Antibody mutations against an FmdB zinc ribbon protein

The binder, an antibody Fv, covers a patch of strands and neighboring loops on a bacterial target, Regulatory protein FmdB Zinc ribbon domain-containing protein. This surface includes several lysines and arginines, some hydrophobic side chains and a cysteine-bearing loop. All structures and binding outcomes here are computer predictions, not measurements.

Target sequence: MKFLYKFACFDCRVAFKRRATKESNTGSTWQADSEVVHNCPNCGRRMAFLGRNFRAPKQSDKNRWQSAMLLWEAGFRYCGSGYHEDPALPESKAEAIEFIKNNLSHTQRIASGSCWEKYI

Starting design: VH: QITLKESGPTLVKPTQTLTLTCTVSGFSRTKYAVNWIRQPPGKALEWLGVILGNGSKLYNAAFMSRLTITKDNSKNQVVLTMNNMDPVDTATYYCARVSVLDEVAVLAYWGQGTLVTVSS VL: DIQMTQSPSSLSASVGDRVTITCKASQDIYEFLAWYQQKPGKAPKLLIYDASTRATGVPDRFSGSGYGTDFTFTISSLQPEDIATYFCQQLYDLYLTFGQGTKLEIK

Backbone model:
């Protein structure tokens, strides 16, 4: 079975289900990045790979979208089987900033996120 | 709330250039993708092209040599220009706006359409 | 580009009949397919998206199914107001393509 993953356009605050692996590869629930580029069907910008478990907030919920963007920039992905002892990813901008500082070893922080560290 | 309306000439002579305007009305201030689609009388829908929110454009290869789509965000207008019209281009022309439902991009908003007749 | 092949091209049925229309994609499009209803002189109306999800306000008699390349649209009990042309559209890529349509008539 081929997995579909969530790709987000942070400018439009929308997400889409898309393939993240080339046709010969079924992918993983722990996948940190996409082998395939997808552009936003609304605005045309390249979309960010968020992972299989991402649930898009309402488009009007800027605070939740800002949280998702900060977490994505810091290397977090919405991935895995759901079994781990680390805290759930936050849903507000203010909580996300504090969360990132305190959770750099988090199970869901599986992508390279060095750009965030220069602002601490 | 969101409505689209096509406007422009209803009669064009062969070899002339057709210019149609799609005006988006309502309370939406977000970026949007607008598609142009036509339907010859009694025939199937033909996709002409799309202008995406970032201004990039995709055209159906069959029409791209004589087709231009432009956008004026200050007027909420999308303009279709089609050169060298021929009687076979007689059709109802629609504009349709992308909407996101459950993480899927659909054409949920269509204009009423405008019949363009090409004859001498 | 992704080609959509729809069958049948026309269909005549009685009120109360079960009507089935099929659509085949030239490549795997997962569940990314929509069904539209178009009455004469009107713009298309979205009935189903994501292969099986009814749009708001669409009656329960309209349903869709399928995954991958083969898709089915069903009207469980045909009503007189269902006279229209029905067509599918892939939602997979930015180059839109439509099925050629099925003209449905009541006999």
């Amino acid at each position: 079975m081929k997995f579909l993953y969530k790709f987000a356009c942070f400018d439009c605050r929308v997400a889409f289900k898309r393939r993240a692996t080339k046709e010969s590869n079924t992918g993983s629930t722990w996948q940190a990045d996409s082998e395939v580029v997808h552009n936003c069907p609304n605005c045309g910008r390249r979309m960010a790979f968020l992972g299989r478990n991402f649930r898009a907030p309402k488009q009007s919920d800027k605070n939740r979208w800002q949280s998702a963007m900060l977490l994505w920039e810091a290397g977090f992905r919405y991935c895995g089987s759901g079994y781990h002892e680390d805290p759930a990813l936050p849903e507000s901008k203010a909580e996300a900033i504090e969360f990132i500082k305190n959770n750099l070893s988090h199970t869901q922080r599986i992508a390279s996120g060095s750009c965030w560290e220069k602002y601490i | 709330q969101i409505t689209l309306k096509e406007s422009g000439p209803t009669l064009v002579k062969p070899t002339q250039t057709l210019t149609l305007t799609c005006t988006v009305s309502g309370f939406s201030r977000t970026k949007y993708a607008v598609n142009w689609i036509r339907q010859p009388p009694g025939k199937a829908l033909e996709w002409l092209g799309v202008i995406l929110g970032n201004g990039s454009k995709l055209y159906n290869a069959a029409f791209m040599s004589r087709l231009t789509i432009t956008k004026d965000n200050s007027k909420n207008q999308v303009v279709l220009t089609m050169n060298n019209m021929d009687p076979v281009d007689t059709a109802t022309y629609y504009c349709a706006r992308v909407s996101v439902l459950d993480e899927v991009a659909v054409l949920a908003y269509w204009g009423q359409g405008t019949l363009v007749t090409v004859s001498s | 580009d992704i080609q959509m092949t729809q069958s049948p091209s026309s269909l005549s049925a009685s009120v109360g009949d079960r009507v089935t229309i099929t659509c085949k994609a030239s490549q795997d499009i997962y569940e990314f397919l929509a069904w539209y209803q178009q009455k004469p002189g009107k713009a298309p109306k979205l009935l189903i998206y994501d292969a099986s999800t009814r749009a708001t306000g669409v009656p329960d008699r309209f349903s869709g199914s399928g995954y991958g390349t083969d898709f089915t649209f069903t009207i469980s009990s045909l009503q007189p107001e269902d006279i229209a042309t029905y067509f599918c559209q892939q939602l997979y890529d930015l180059y839109l393509t439509f099925g050629q349509g099925t003209k449905l008539e009541i006999k």

H: and L: mark the binder's heavy and light chains, and residues without a prefix belong to the target. Numbering is sequential along each chain and follows no antibody scheme. Each design is made from, and compared with, the running best, initially the starting design.

1. Q: H:Asn54 hydrogen-bonds to Cys43 and lies against Gly44, H:Ala105 rests on Pro41, and L:Tyr92 grazes Arg18 and Arg19. Should H:Asn54Asp with H:Ala105Thr and L:Tyr92Val be considered a gain-of-binding variant? A: No, it is predicted to lose binding heavily. No reliable bound structure emerges, so contacts cannot show which mutation is responsible.

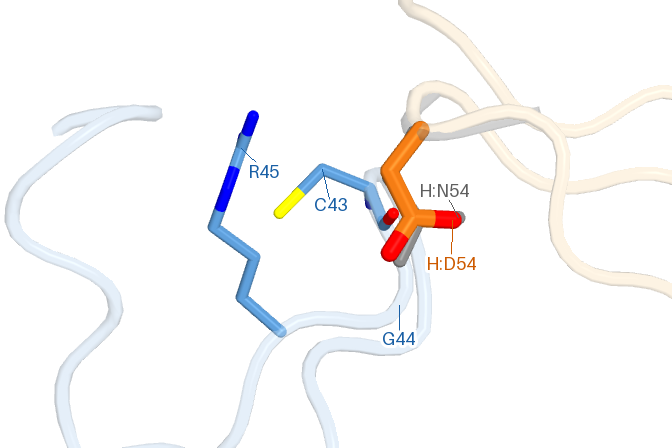
H:Asn54Asp beside Cys43, Gly44 and Arg45, with the old side chain gray, the new one orange and target residues blue. Here and below, any dashes link polar atoms that lie close in one sampled model; the text counts only contacts that most of the models share.

2. Q: H:Gly53 shares a backbone hydrogen bond with Asn42, H:Glu103 salt-bridges Lys6 and contacts Ala15 and Ala56, and L:Leu91 has no lasting target contact. Would H:Gly53Gln with H:Glu103Asp and L:Leu91Glu be a step backward for this binder? A: Yes, predicted binding worsens sharply. The complex is too uncertain to inspect. The shorter aspartate might reach Lys6 poorly, but any of the three mutations could be the cause.

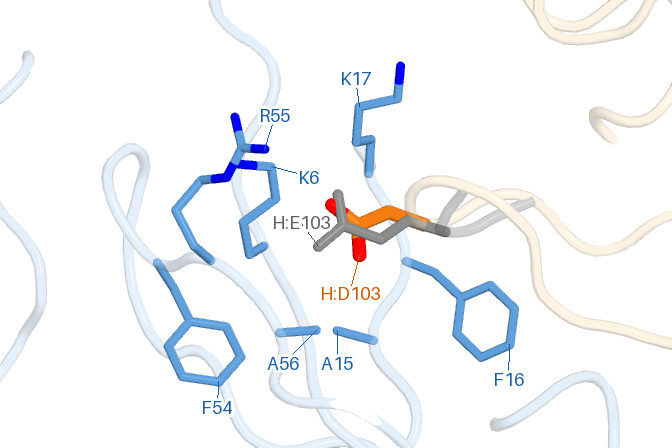
H:Glu103Asp with Lys6, Ala15, Lys17 and Ala56.

3. Q: H:Leu52, in CDR-H2, sits against Gly44. In brief, what is the expected effect of H:Leu52Ile on binding? A: It is expected to diminish binding greatly, and the antibody cannot be placed with confidence. Isoleucine matches leucine in size but branches closer to the backbone, which may disturb the fit against this target loop.

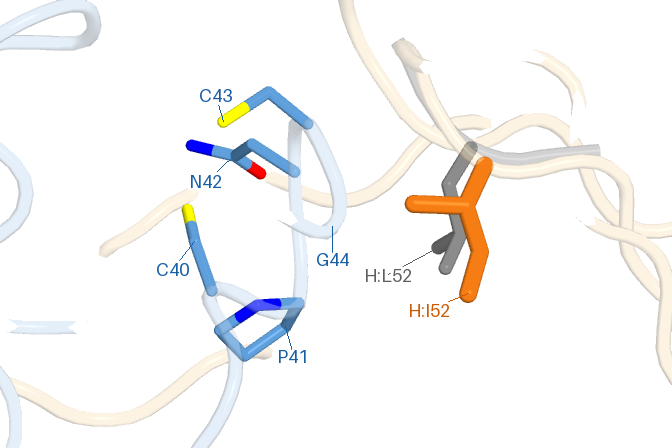
H:Leu52Ile beside the target loop from Cys40 to Gly44.

4. Q: H:Ala33 hydrogen-bonds through its backbone to Asn42, H:Asn54 bonds to Cys43, and L:Phe32 covers Leu4 and Lys17. Would you expect H:Ala33Thr, H:Asn54Gln and L:Phe32Trp to help this binder engage the target? A: No, they are predicted to hinder engagement severely. No dependable geometry results. All three side chains grow, so crowding is plausible, though its site is unknown.

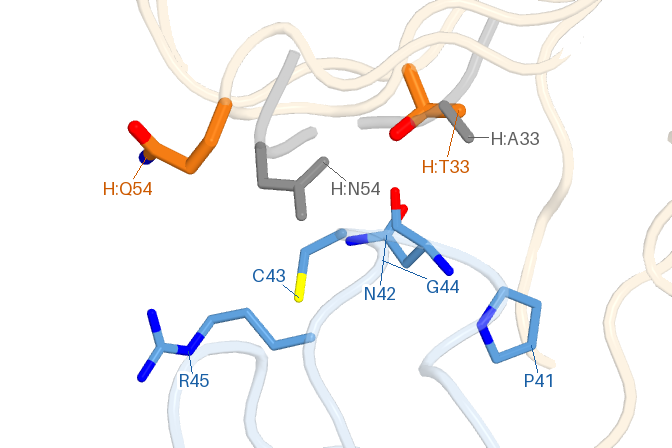
H:Asn54Gln and H:Ala33Thr, laid onto the earlier design's pose, beside Pro41 through Arg45.

5. Q: H:Glu103, in CDR-H3, pairs with the charge of Lys6, touches Ala15 and hydrogen-bonds to the Ala56 backbone. Would the H:Glu103Trp variant hurt the binder's grip on the target? A: No, it is predicted to improve it, and this design becomes the running best. Tryptophan gives up those polar bonds but lies against Lys6, Ala15, Phe16, Lys17 and Ala56. Its broad ring probably compensates by covering more of the strands. Elsewhere, L:Asp28 gains a salt bridge to Lys2 and L:Tyr92 settles against Arg18, while L:Asp50 loses its bridge to Lys17.

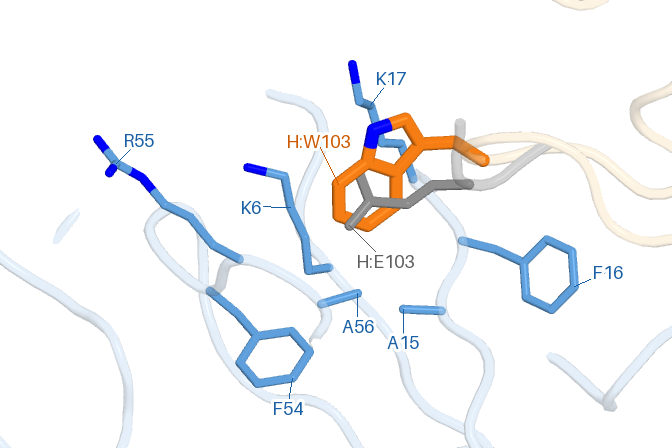
H:Glu103Trp among Lys6, Ala15, Phe16, Lys17 and Ala56.

6. Q: H:Trp103 spans the strand patch around Phe16, and L:Tyr30 leans on Leu4. Would H:Trp103Pro with L:Tyr30Asp strengthen how the binder grips the target? A: No, the modelled grip is far weaker, with no trustworthy bound arrangement. Removing two aromatic rings probably costs packing, and proline may also distort CDR-H3.

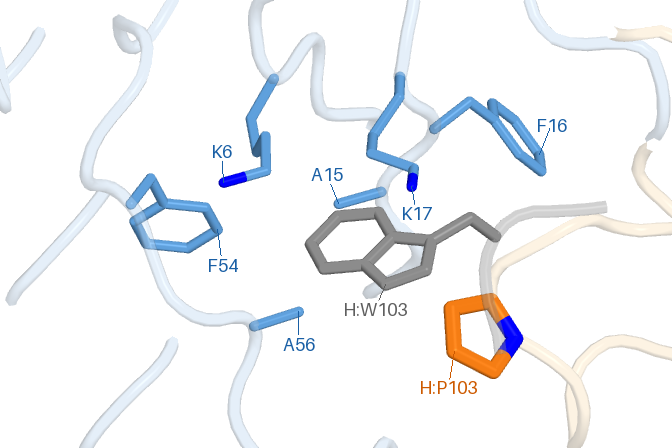
H:Trp103Pro with Lys6, Ala15, Phe16 and Lys17.

7. Q: H:Ala33 and H:Gly53 both hydrogen-bond to Asn42, backbone to backbone. Should H:Ala33Lys with H:Gly53Gln be considered a gain-of-binding variant? A: No, a large loss of binding is predicted. The new contacts cannot be read reliably. Backbone bonds need a close approach, which long side chains could obstruct at either position.

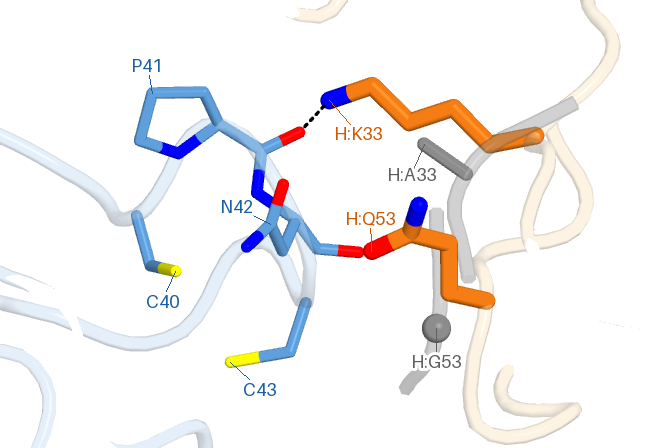
H:Ala33Lys and H:Gly53Gln beside Cys40, Pro41, Asn42 and Cys43.

8. Q: H:Tyr32 only brushes Asn42, and L:Glu31 lightly touches Leu4 and Lys17. Would H:Tyr32Trp with L:Glu31Lys be a step backward? A: Yes, computed binding is much worse, and the antibody's position is unresolved. The slight original contacts do not explain so large a drop. Repulsion between the new lysine and Lys17 is one possibility, and crowding by tryptophan is another.

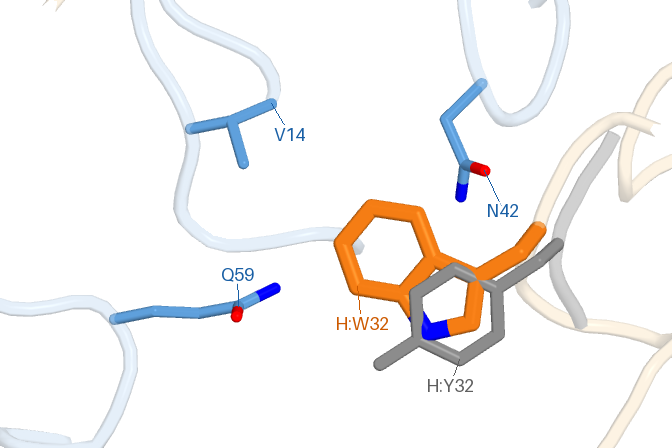
H:Tyr32Trp with Val14, Asn42 and Gln59.

9. Q: H:Tyr32 skims Asn42, L:Asp28 salt-bridges Lys2, and L:Tyr92 rests on Arg18. What is the expected effect of H:Tyr32Phe, L:Asp28Pro and L:Tyr92His on binding? A: They are expected to diminish it greatly. No convincing complex forms in the model. Proline cannot keep the charge pair with Lys2, but the other mutations may matter as much.

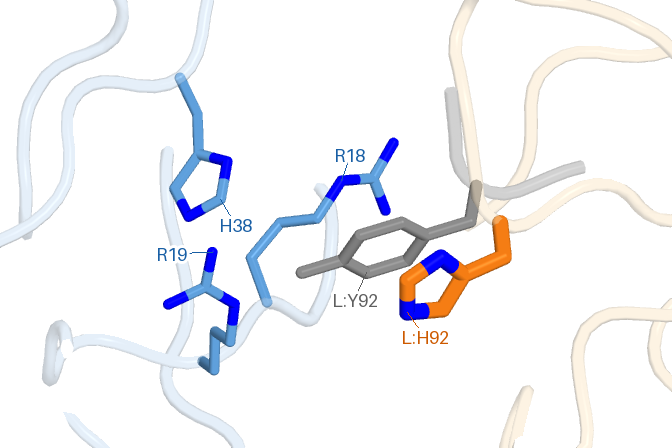
L:Tyr92His with Arg18, Arg19 and His38.

10. Q: L:Phe32 contacts Leu4 and Lys17, while L:Tyr92 contacts Arg18. Would you expect L:Phe32Ile with L:Tyr92Trp to help this binder engage the target? A: No, predicted engagement seems unaffected, and neither mutation is kept. L:Ile32 scarcely reaches Lys17, whereas L:Trp92 spreads over Leu4, Arg18 and Arg19. H:Trp103 also meets Arg55, H:Ala105 meets Phe16, and L:Asp50 again bridges to Lys17. The gains may simply offset the lost phenylalanine packing.

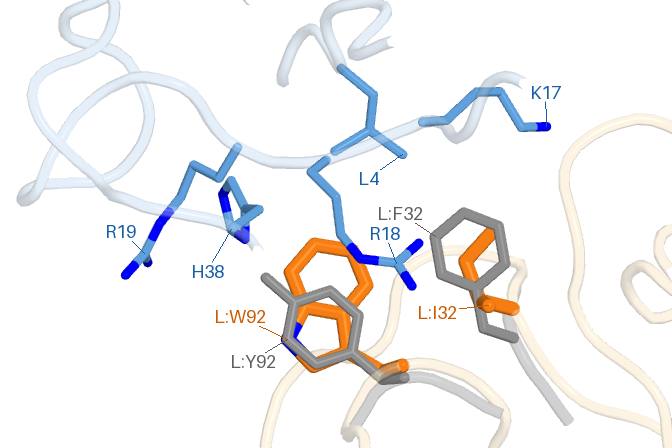
L:Tyr92Trp and L:Phe32Ile with Leu4, Lys17, Arg18 and Arg19.

11. Q: H:Trp103 covers Lys6, Ala15 through Lys17, and Ala56, and L:Tyr92 lies along Arg18. Would the variant with H:Trp103Glu and L:Tyr92Leu hurt the binder's grip? A: Yes, it is predicted to weaken binding greatly. H:Glu103 recovers the Lys6 salt bridge and adds a backbone hydrogen bond with Lys17, and L:Asp50 pairs with Lys17, but L:Leu92 hardly meets Arg18. The polar gains apparently fail to replace the packing of the two rings.

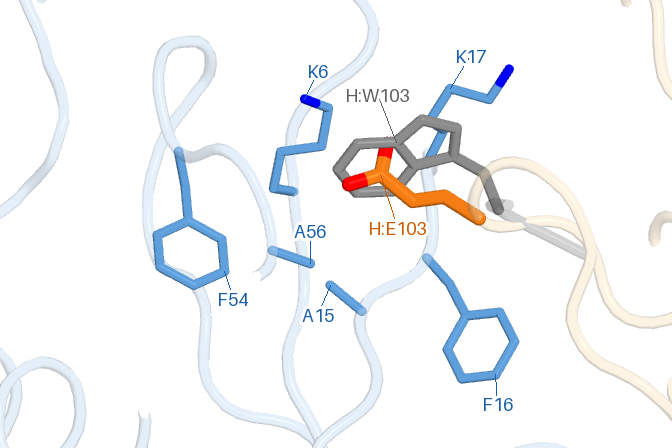
H:Trp103Glu with Lys6, Ala15, Phe16 and Lys17.

12. Q: In the running best, H:Leu52 touches Cys43 and Gly44, and L:Leu94 touches Pro41. Would H:Leu52Tyr with L:Leu94Pro strengthen how the binder grips the target? A: Yes, it strengthens predicted binding, and both mutations join H:Trp103 in the running best. H:Tyr52 keeps both contacts and adds Pro41, while L:Pro94 makes no consistent contact. L:Tyr92 gains a hydrogen bond to the Arg19 backbone. Aromatic rings sit well against proline, so tyrosine may be taking over Pro41, although neither mutation is tested alone.

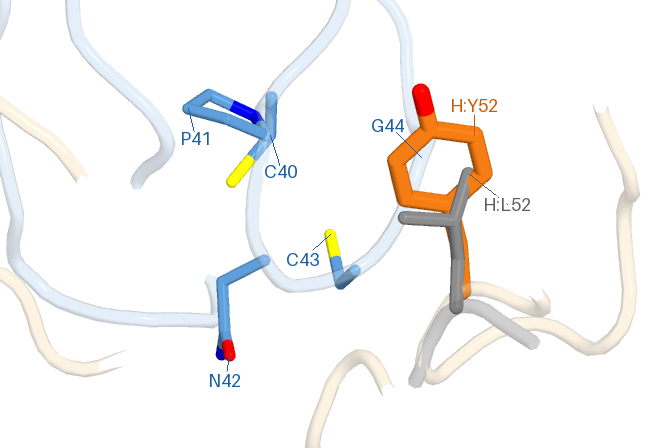
H:Leu52Tyr beside the target loop from Cys40 to Gly44.

13. Q: H:Trp103 still covers the strand patch, L:Tyr92 touches Arg18 and bonds to the Arg19 backbone, and L:Leu96 has no persistent target contact. Should H:Trp103Glu with L:Tyr92Asp and L:Leu96Tyr be considered a gain-of-binding variant? A: Yes, it is predicted to gain binding, and all three mutations enter the running best. L:Asp92 salt-bridges both Arg18 and Arg19. H:Glu103 pairs with Lys6 and shares a backbone hydrogen bond with Lys17, while L:Tyr96 still lacks a steady contact. H:Val104 and L:Asp50 engage Lys17 and L:Asp28 bonds to Arg19, though H:Val100 loses Val14. Glutamate is less favorable than tryptophan in design 5 and accompanies a loss in design 11, so the gain more likely comes from aspartate matching the arginines. An indirect effect of L:Tyr96 remains possible.

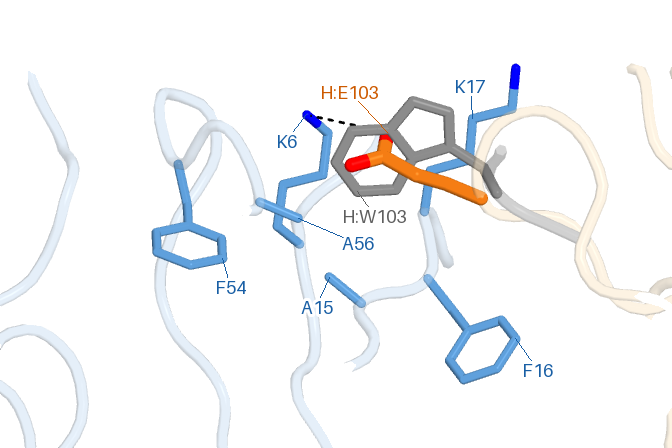
H:Trp103Glu among Lys6, Ala15, Phe16, Lys17 and Ala56.

14. Q: L:Asp93, in CDR-L3, makes only glancing contact with Arg18. Would L:Asp93Ser be a step backward for this binder? A: No, the prediction is more like standing still, and the running best is unchanged. Serine touches Arg18 just as lightly, suggesting that a charge here contributes little.

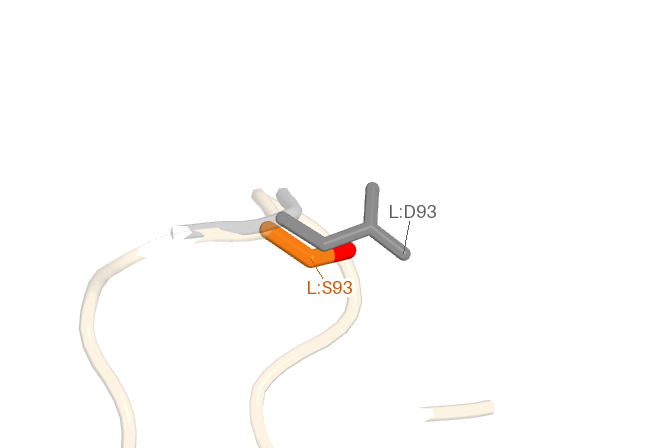
L:Asp93Ser, with no target residue close enough to be drawn.

The best of the series is design 13, predicted to bind far better than the start and with a confidently modelled interface. It carries H:Leu52Tyr, L:Tyr92Asp, L:Leu94Pro and L:Leu96Tyr, and has the starting glutamate at H:103.

Final design: VH: QITLKESGPTLVKPTQTLTLTCTVSGFSRTKYAVNWIRQPPGKALEWLGVIYGNGSKLYNAAFMSRLTITKDNSKNQVVLTMNNMDPVDTATYYCARVSVLDEVAVLAYWGQGTLVTVSS VL: DIQMTQSPSSLSASVGDRVTITCKASQDIYEFLAWYQQKPGKAPKLLIYDASTRATGVPDRFSGSGYGTDFTFTISSLQPEDIATYFCQQLDDPYYTFGQGTKLEIK

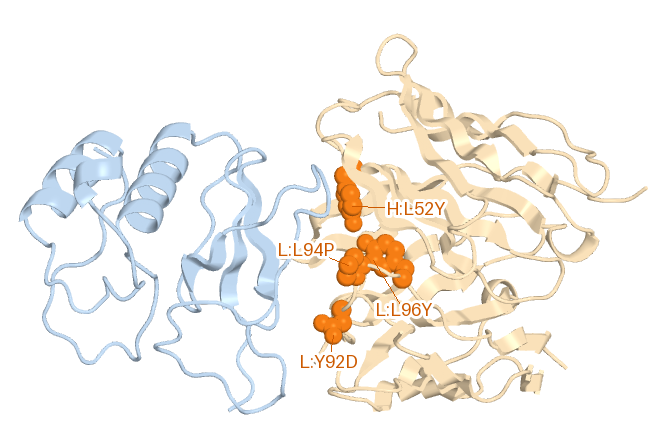
The whole final complex, with the target pale blue, the binder pale orange and side chains that differ from the start as orange spheres.

At the target loop from Pro41 to Gly44, the predictions favor a close fit. That means keeping the small H:Ala33 and H:Gly53 for backbone bonds to Asn42, H:Asn54 for bonds to Cys43, and a tyrosine at H:52 to cover the loop. They disfavor isoleucine at H:52, and every design that enlarges H:33 or H:53 or replaces H:Asn54 fares poorly, though always with other mutations present.

Along the strands, the predictions favor hydrophobic support from H:Val100, H:Val104 and L:Phe32, with L:Tyr30 on nearby Leu4. H:103 can offer either tryptophan for broad packing, the better choice in the direct comparison, or glutamate for Lys6.

For the target's other basic residues, they favor acidic light-chain partners: L:Asp28 for Lys2, L:Glu31 and L:Asp50 for Lys17, and L:Asp92 for Arg18 and Arg19. On the weaker evidence of combined mutations, they argue against a positive charge at L:31, valine, leucine or histidine at L:92, and proline at L:28 or H:103.